# Nanobody mutations against an AdoMet activation domain-containing protein

The target was an AdoMet activation domain-containing protein from an Ignavibacteriales bacterium.

Target sequence: MDSIISLKQSILKDFQIDYNDCSINENKIIELLGYNDDTVPETVEESVKYILNELPGKVKLHSGYKIFNPRKVILDNNKFIIDNRLFNCGKIIYSSLKKSESISFLVASIGKEIENWSRHFMDNNEMLKGYLIDKIASELVEQLADKTEKFLEDDLEEIELKATNRYSPGYCGWSVSDQQNLFSLLPSMFCGVSVNSDSLMTPIKSVSAVIGVGKQVEKKDYQCSICDIDFCYKRERNA

Starting nanobody, numbered sequentially along the chain: DVQLVESGGGLVQPGGSLRLSCAASESNFSSYNMAWYRQGPGEQRELVAVISPNGETGYADSVKGRFTISRDNAKNMVYLLMSNLRPEDTAVYYCNRDSNGPWGQGTQVTVSS

Structure prediction before any mutation:
């Protein structure tokens, strides 16, 4: 792909990802739950095995990204602007984005069936399975986002551009209300995702994020020590 | 139906100043972000400045410190004060509420000695 031609226009890609390309397994889940190998209750281990065996039939892995035409993007004063949409991302996120030449949006979803599956177990007094499905689903959508981010980075590398870390509305002091603006710049139901009046995504196990794009940007370790959020999934996942 | 009329362009020497105006006919103008774009000869249209209903602003790097966007919600007006103009600022300037169009005629700014 010719980078000059592609960056003169917005680039939009979406994918349906094969579940078998994800690296979710029993050991990963046991570790995420905080158990040592010798301390895992048999009921937890059996439930994880059951869930992982059924999981492929409960998910649809959709993801994608949009890279905006740099001529429609402004980075200024702790915000970024795409066309006439202002995103008040705040100082922490802006410091990571400020050298960008453009912005990319990333969306990932694993579908709605998995949340119904978790609810089914909760409603039938099988709280452990419901809880485990929820935790496994959260890890899976993050793995899908990681994989999609890698696809973006590979495309950018071909045109000698780099990417920042990804950042989401609702994190690091950034209002979740900007999620409305984010999805207003994407096709309707992009990757099967919609946003309700409370700025929450449907399906629930979905990710939306922004990524700075440019020649002088870089990935950094997340600076969780200056983030106001007491419980941050990125802090725990990346420790 | 939004009608946006740009005016105030002209020929100016390098280092000079111009004030562009954008008149909007829509009564709910005060609820929209407003933006200035420009398109130079043989170039794609590019975003120059944005102003929100409550006066938050943003500027392209190429114009920071030289251009000032403002609005008068009572008059349904948006302005672009351009100072210390350079030849590379030569373009047709457009204002817009909606990034999908429609676009008006614009106003030509030419910076030449």
């Amino acid at each position: 792909m010719d980078s000059i031609i592609s960056l003169k226009q917005s680039i939009l890609k979406d994918f349906q990802i094969d579940y078998n390309d994800c690296s979710i397994n029993e050991n990963k889940i046991i570790e995420l739950l905080g158990y040592n190998d010798d301390t895992v209750p048999e009921t937890v281990e059996e439930s994880v095995k059951y869930i992982l065996n059924e999981l492929p039939g409960k998910v649809k892995l959709h993801s994608g990204y949009k890279i905006f035409n740099p001529r429609k993007v402004i980075l200024d004063n702790n915000k970024f602007i795409i066309d006439n949409r202002l995103f008040n991302c705040g100082k922490i996120i802006y410091s990571s984005l400020k050298k960008s030449e453009s912005i990319s949006f990333l969306v990932a979803s694993i579908g709605k069936e998995i949340e119904n599956w978790s609810r089914h177990f909760m409603d039938n007094n099988e709280m452990l399975k419901g809880y485990l499905i929820d935790k496994i689903a959260s890890e899976l959508v993050e793995q899908l986002a990681d994989k999609t981010e890698k696809f973006l980075e590979d495309d950018l590398e071909e045109i000698e551009l780099k990417a920042t870390n990804r950042y989401s509305p609702g994190y690091c002091g950034w209002s979740v209300s900007d999620q409305q603006n984010l999805f207003s710049l994407l096709p309707s139901m992009f990757c099967g995702v919609s946003v309700n009046s409370d700025s929450l995504m449907t399906p629930i196990k979905s990710v939306s994020a922004v990524i700075g794009v440019g020649k002088q940007v870089e990935k950094k370790d997340y600076q969780c020590s200056i983030c106001d959020i007491d419980f941050c999934y990125k802090r725990e996942r990346n420790a | 139906d939004v009608q946006l009329v740009e005016s105030g362009g002209g020929l100016v020497q390098p280092g000079g100043s111009l004030r562009l105006s954008c008149a909007a006919s829509e009564s709910n103008f005060s609820s929209y972000n407003m933006a200035w774009y420009r398109q130079g000869p043989g170039e794609q249209r590019e975003l120059v400045a944005v102003i929100s209903p409550n006066g938050e602003t943003g500027y392209a790097d190429s114009v920071k410190g030289r251009f000032t966007i403002s609005r008068d919600n009572a008059k349904n007006m948006v302005y672009l004060l351009m100072s210390n103009l350079r030849p590379e600022d030569t373009a047709v300037y457009y204002c817009n509420r909606d990034s999908n169009g429609p676009w008006g005629q614009g106003t030509q700014v030419t910076v030449s000695s």

All structures and binding changes here were predicted by computation, not measured.

## Trial 1: R97->F + S99->K

In the binder's CDR3, R97 made a backbone hydrogen bond to target N84, while S99 hydrogen-bonded to and packed against target D83. Predicted binding after the two mutations was better than that of the starting design, and the variant became the parent sequence.

F97 kept the backbone bond, and K99 lay against D83 without serine's hydrogen bond. A lysine may suit that acidic neighbor, but this trial could not separate the two contributions.

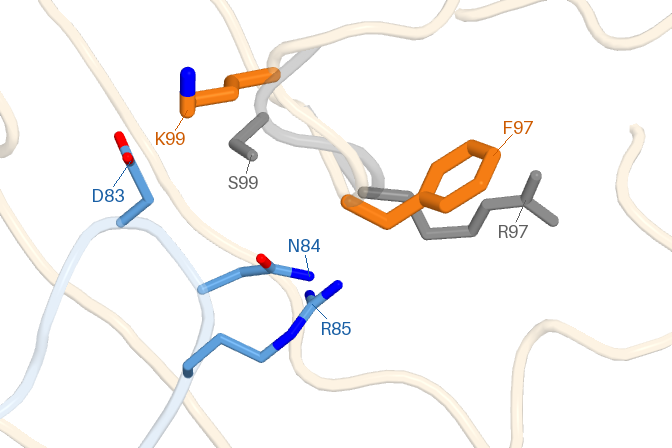
R97->F + S99->K near target D83, N84 and R85, with old side chains gray, new ones orange and target residues blue. In every panel, a dashed line is a polar contact in that particular model; the discussion ignores those that don't recur across predictions.

## Trial 2: D98->E

CDR3 residue D98 only grazed target N84. Lengthening it to glutamate was predicted to destabilize the complex severely, so the parent sequence stayed.

The variant could not be placed reliably on the target. Since the charge was unchanged, side-chain length or loop shape may have mattered.

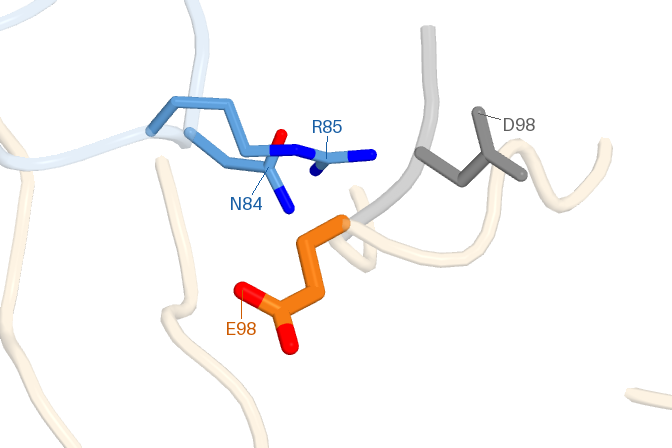
D98->E laid onto the earlier design's pose, near target N84 and R85.

## Trial 3: K99->R

Binder K99 rested against target D83. The arginine variant was predicted to lose much of its affinity and was dropped.

No dependable binding pose emerged. Positive charge alone was evidently not enough, and arginine's broad, flat tip may have fitted poorly.

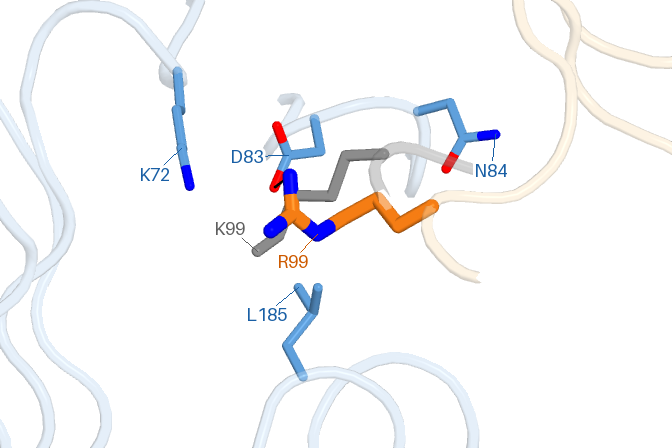
K99->R with target K72, D83, N84 and L185.

## Trial 4: T57->Y

In CDR2, T57 formed a backbone hydrogen bond to target K79. The tyrosine variant was predicted to be a far stronger binder than the parent sequence and replaced it.

Y57 only brushed target N77 and K79 in this model. Such light contact did not explain so large a gain.

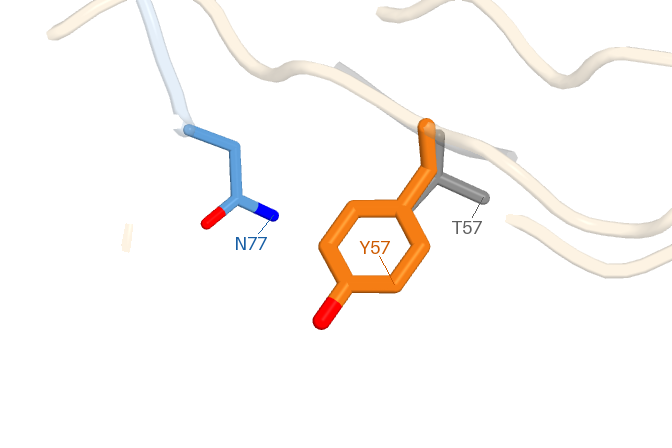
T57->Y beside target N77.

## Trial 5: Y59->W

CDR2 residue Y59 hydrogen-bonded through its backbone to target D76. With tryptophan there, the modelled grip was far looser than before, and tyrosine was retained.

The model found no convincing pose. The larger double ring may have crowded this part of the interface.

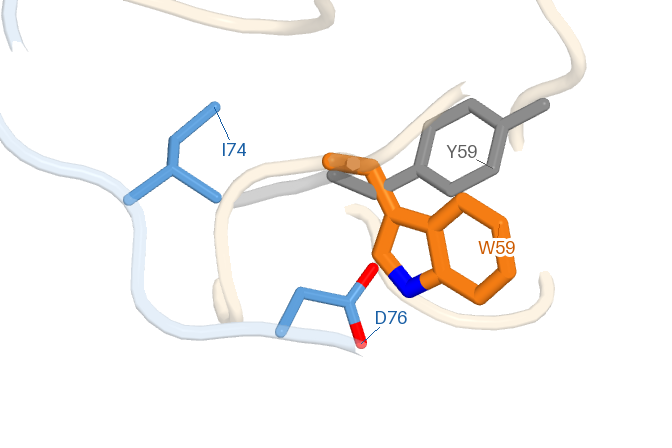
Y59->W laid onto the earlier design's pose, near target I74 and D76.

## Trial 6: D98->H

This mutation put histidine in place of binder D98, which lay at the fringe of target N84. Relative to the parent sequence, the variant was predicted to bind worse and was set aside.

H98 had no lasting contact with the target. Both replacements at this position were larger than aspartate, whose short side chain may have helped shape CDR3.

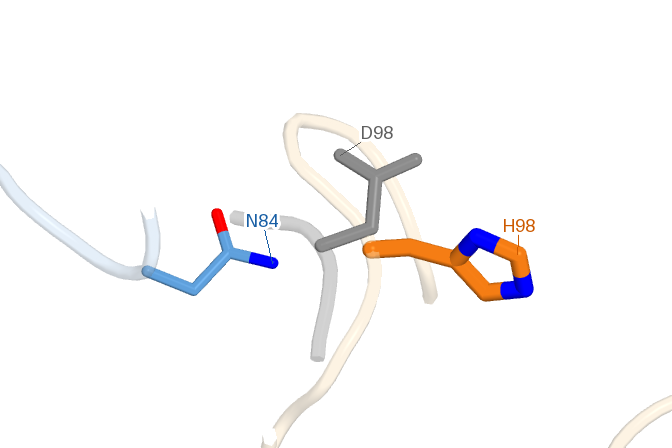
D98->H near target N84.

## Trial 7: Y59->L

Leucine replaced binder Y59, the backbone partner of target D76. Predicted binding was on par with that of the parent sequence, which was kept.

L59 preserved the backbone hydrogen bond. The position therefore seemed to need no aromatic ring, provided the side chain was not as bulky as tryptophan.

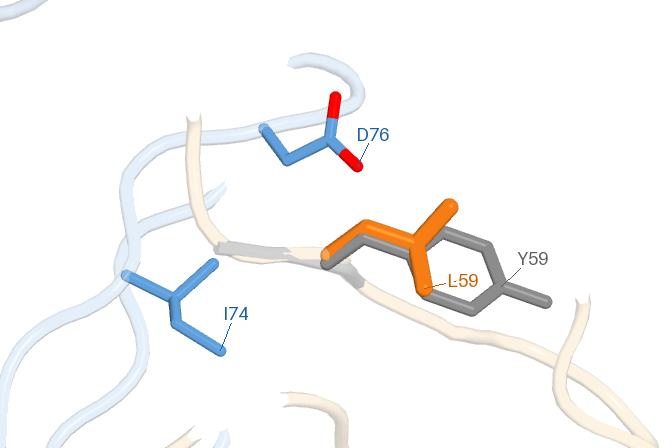
Y59->L near target I74 and D76.

## Trial 8: F97->R

Binder F97, bonded through its backbone to target N84, was returned to arginine. The reversal was computed to destabilize the complex, so phenylalanine stayed.

R97 made the same backbone bond, and binder K99 gained packing against target L185. This single mutation suggested that F97 had contributed to the gain in trial 1. The contacts did not show why, though an uncharged ring may have supported the loop better.

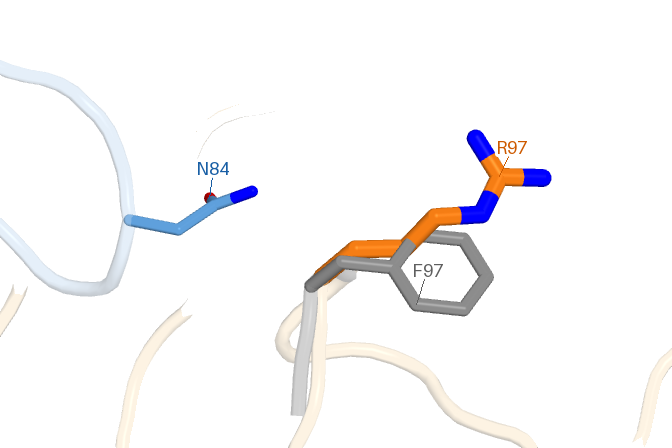
F97->R beside target N84.

## Trial 9: N28->I

N28, in CDR1, had no persistent contact with the target. The isoleucine variant was predicted to lose a great deal of affinity and was discarded.

I28 made no persistent contact either, so any explanation was indirect. Asparagine can adopt backbone angles that branched isoleucine disfavors, and CDR1 may have depended on them.

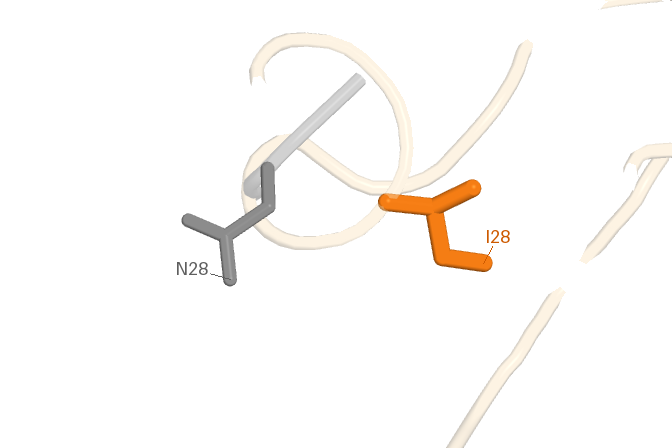
N28->I, with no target residue close enough to be drawn.

## Trial 10: Y57->N + K99->Y

Binder Y57 lightly touched target N77 and K79, while binder K99 packed against target D83, close to the like charge of target K66. The double variant was predicted to be a far weaker binder and was not carried forward.

N57 made a backbone hydrogen bond to K79, Y99 packed against target K72 and D83, and binder N33 gained a backbone bond to target N84. Neither these contacts nor removal of the like-charge pairing rescued the design. Losing the ring at 57, the charge at 99, or both could have been responsible.

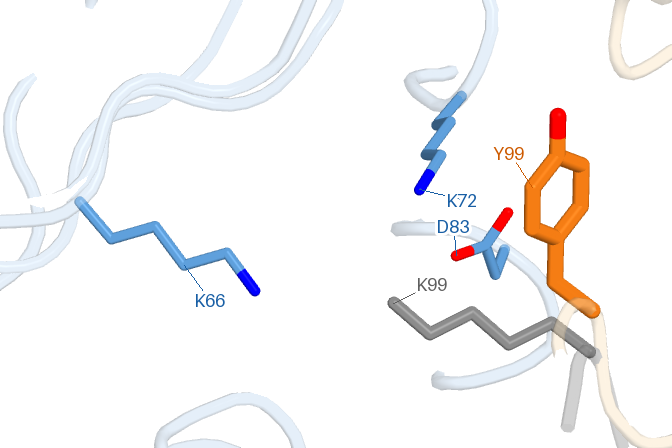
K99->Y with target K66, K72 and D83.

## Trial 11: N33->T + F97->S

In CDR1, N33 packed against target N84 and hydrogen-bonded to its backbone. Binder F97 reached the same residue through a backbone bond. The variant's predicted grip was far looser than before, and the parent sequence remained.

No trustworthy pose was found. Both partners of N84 had been shortened at once, so neither mutation could be blamed alone.

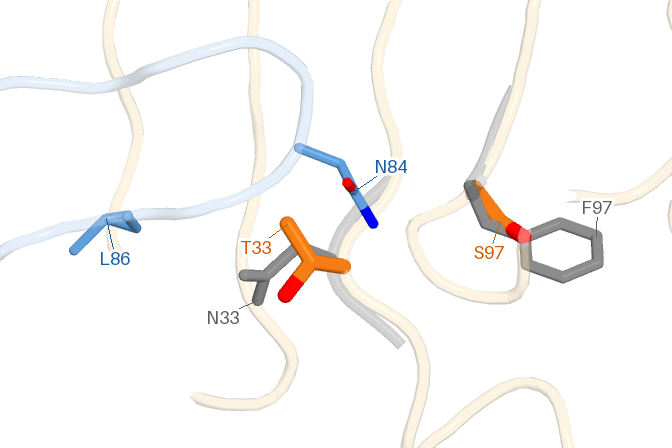
N33->T + F97->S laid onto the earlier design's pose, near target N84 and L86.

## Trial 12: G58->D

CDR2 residue G58 skimmed target I74, D76 and I81. Relative to the parent sequence, the aspartate variant was predicted to bind far worse and was rejected.

Its position on the target was left uncertain. Glycine has no side chain, so aspartate probably forced bulk and negative charge into a narrow space beside two isoleucines and another acid.

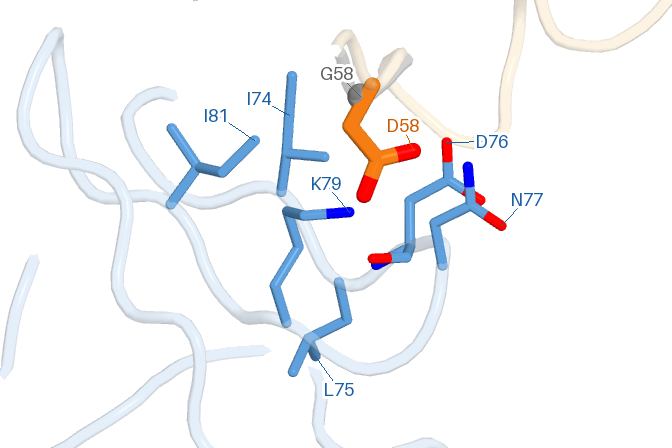
G58->D laid onto the earlier design's pose, near target I74, L75, D76, N77, K79 and I81.

## Trial 13: N100->D

N100, in CDR3, made no consistent contact with the target. Predicted binding with aspartate was better than that of the parent sequence, and this variant became the new parent.

D100 also stayed clear of the target, leaving the gain unexplained by contacts. The added charge might have acted on the loop's conformation or over a longer range.

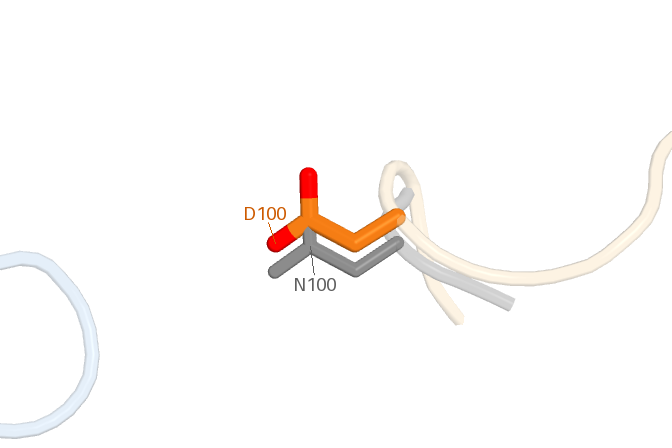
N100->D, with no target residue close enough to be drawn.

## Trial 14: N33->G + Y57->W

Binder N33 hydrogen-bonded to the backbone of target N84 and packed against N84 and L86. In the current parent's model, Y57 made a backbone bond to target K79. Together, the mutations were predicted to destabilize the complex greatly, and neither was kept.

G33 bonded to N84 through its backbone but lacked asparagine's packing, while W57 only grazed target D76, K79 and L86. Binder V50 gained packing on N84, and binder E46 lost its contact with target R71. The lost packing and the missing K79 bond were plausible causes, but their effects could not be separated.

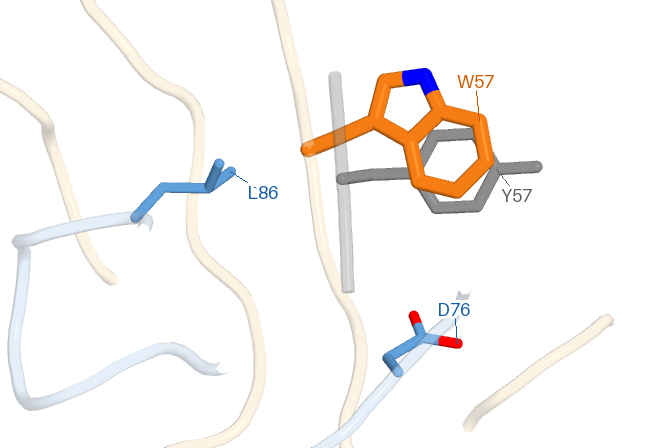
Y57->W near target D76 and L86.

## What the predictions favored

The best design carried T57->Y + R97->F + S99->K + N100->D. It had a confidently modelled interface and was predicted to bind far better than the starting nanobody.

Final sequence: DVQLVESGGGLVQPGGSLRLSCAASESNFSSYNMAWYRQGPGEQRELVAVISPNGEYGYADSVKGRFTISRDNAKNMVYLLMSNLRPEDTAVYYCNFDKDGPWGQGTQVTVSS

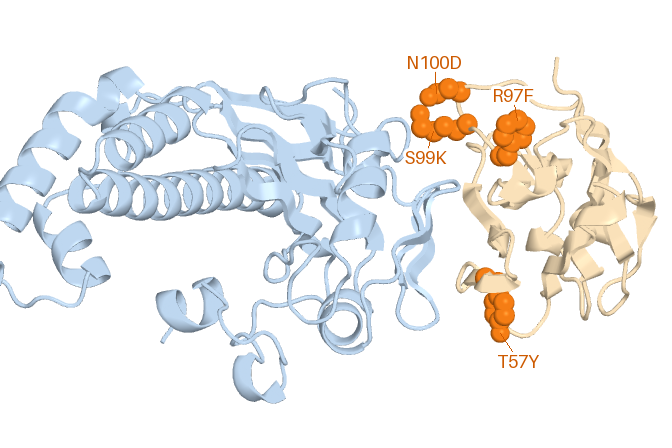
The final complex, with the target pale blue, the binder pale orange and side chains that differ from the start as orange spheres.

The framework supplied much of the interface, although it was never varied. The binder's nonpolar L47, V50 and A60 together covered target I74, I81 and L86. Binder Y37 hydrogen-bonded to target D83, binder Q44 to target K8 and N69, and binder K64 formed a salt bridge with target D76.

In the loops, binder positions 57, 59 and 97 bonded through their backbones to target K79, D76 and N84, respectively, yet their side chains still mattered. The predictions favored tyrosine at 57, tyrosine or leucine at 59, and phenylalanine over arginine at 97. They also favored lysine over arginine at 99, beside target D83, and glycine over aspartate at 58. Keeping binder N33 against target N84 and L86 looked prudent, though it was only ever changed alongside another residue.

At binder positions with little or no target contact, the predictions favored N28, D98 and D100. Beyond the arginines, they argued against tryptophan at 59, glutamate or histidine at 98, and isoleucine at 28.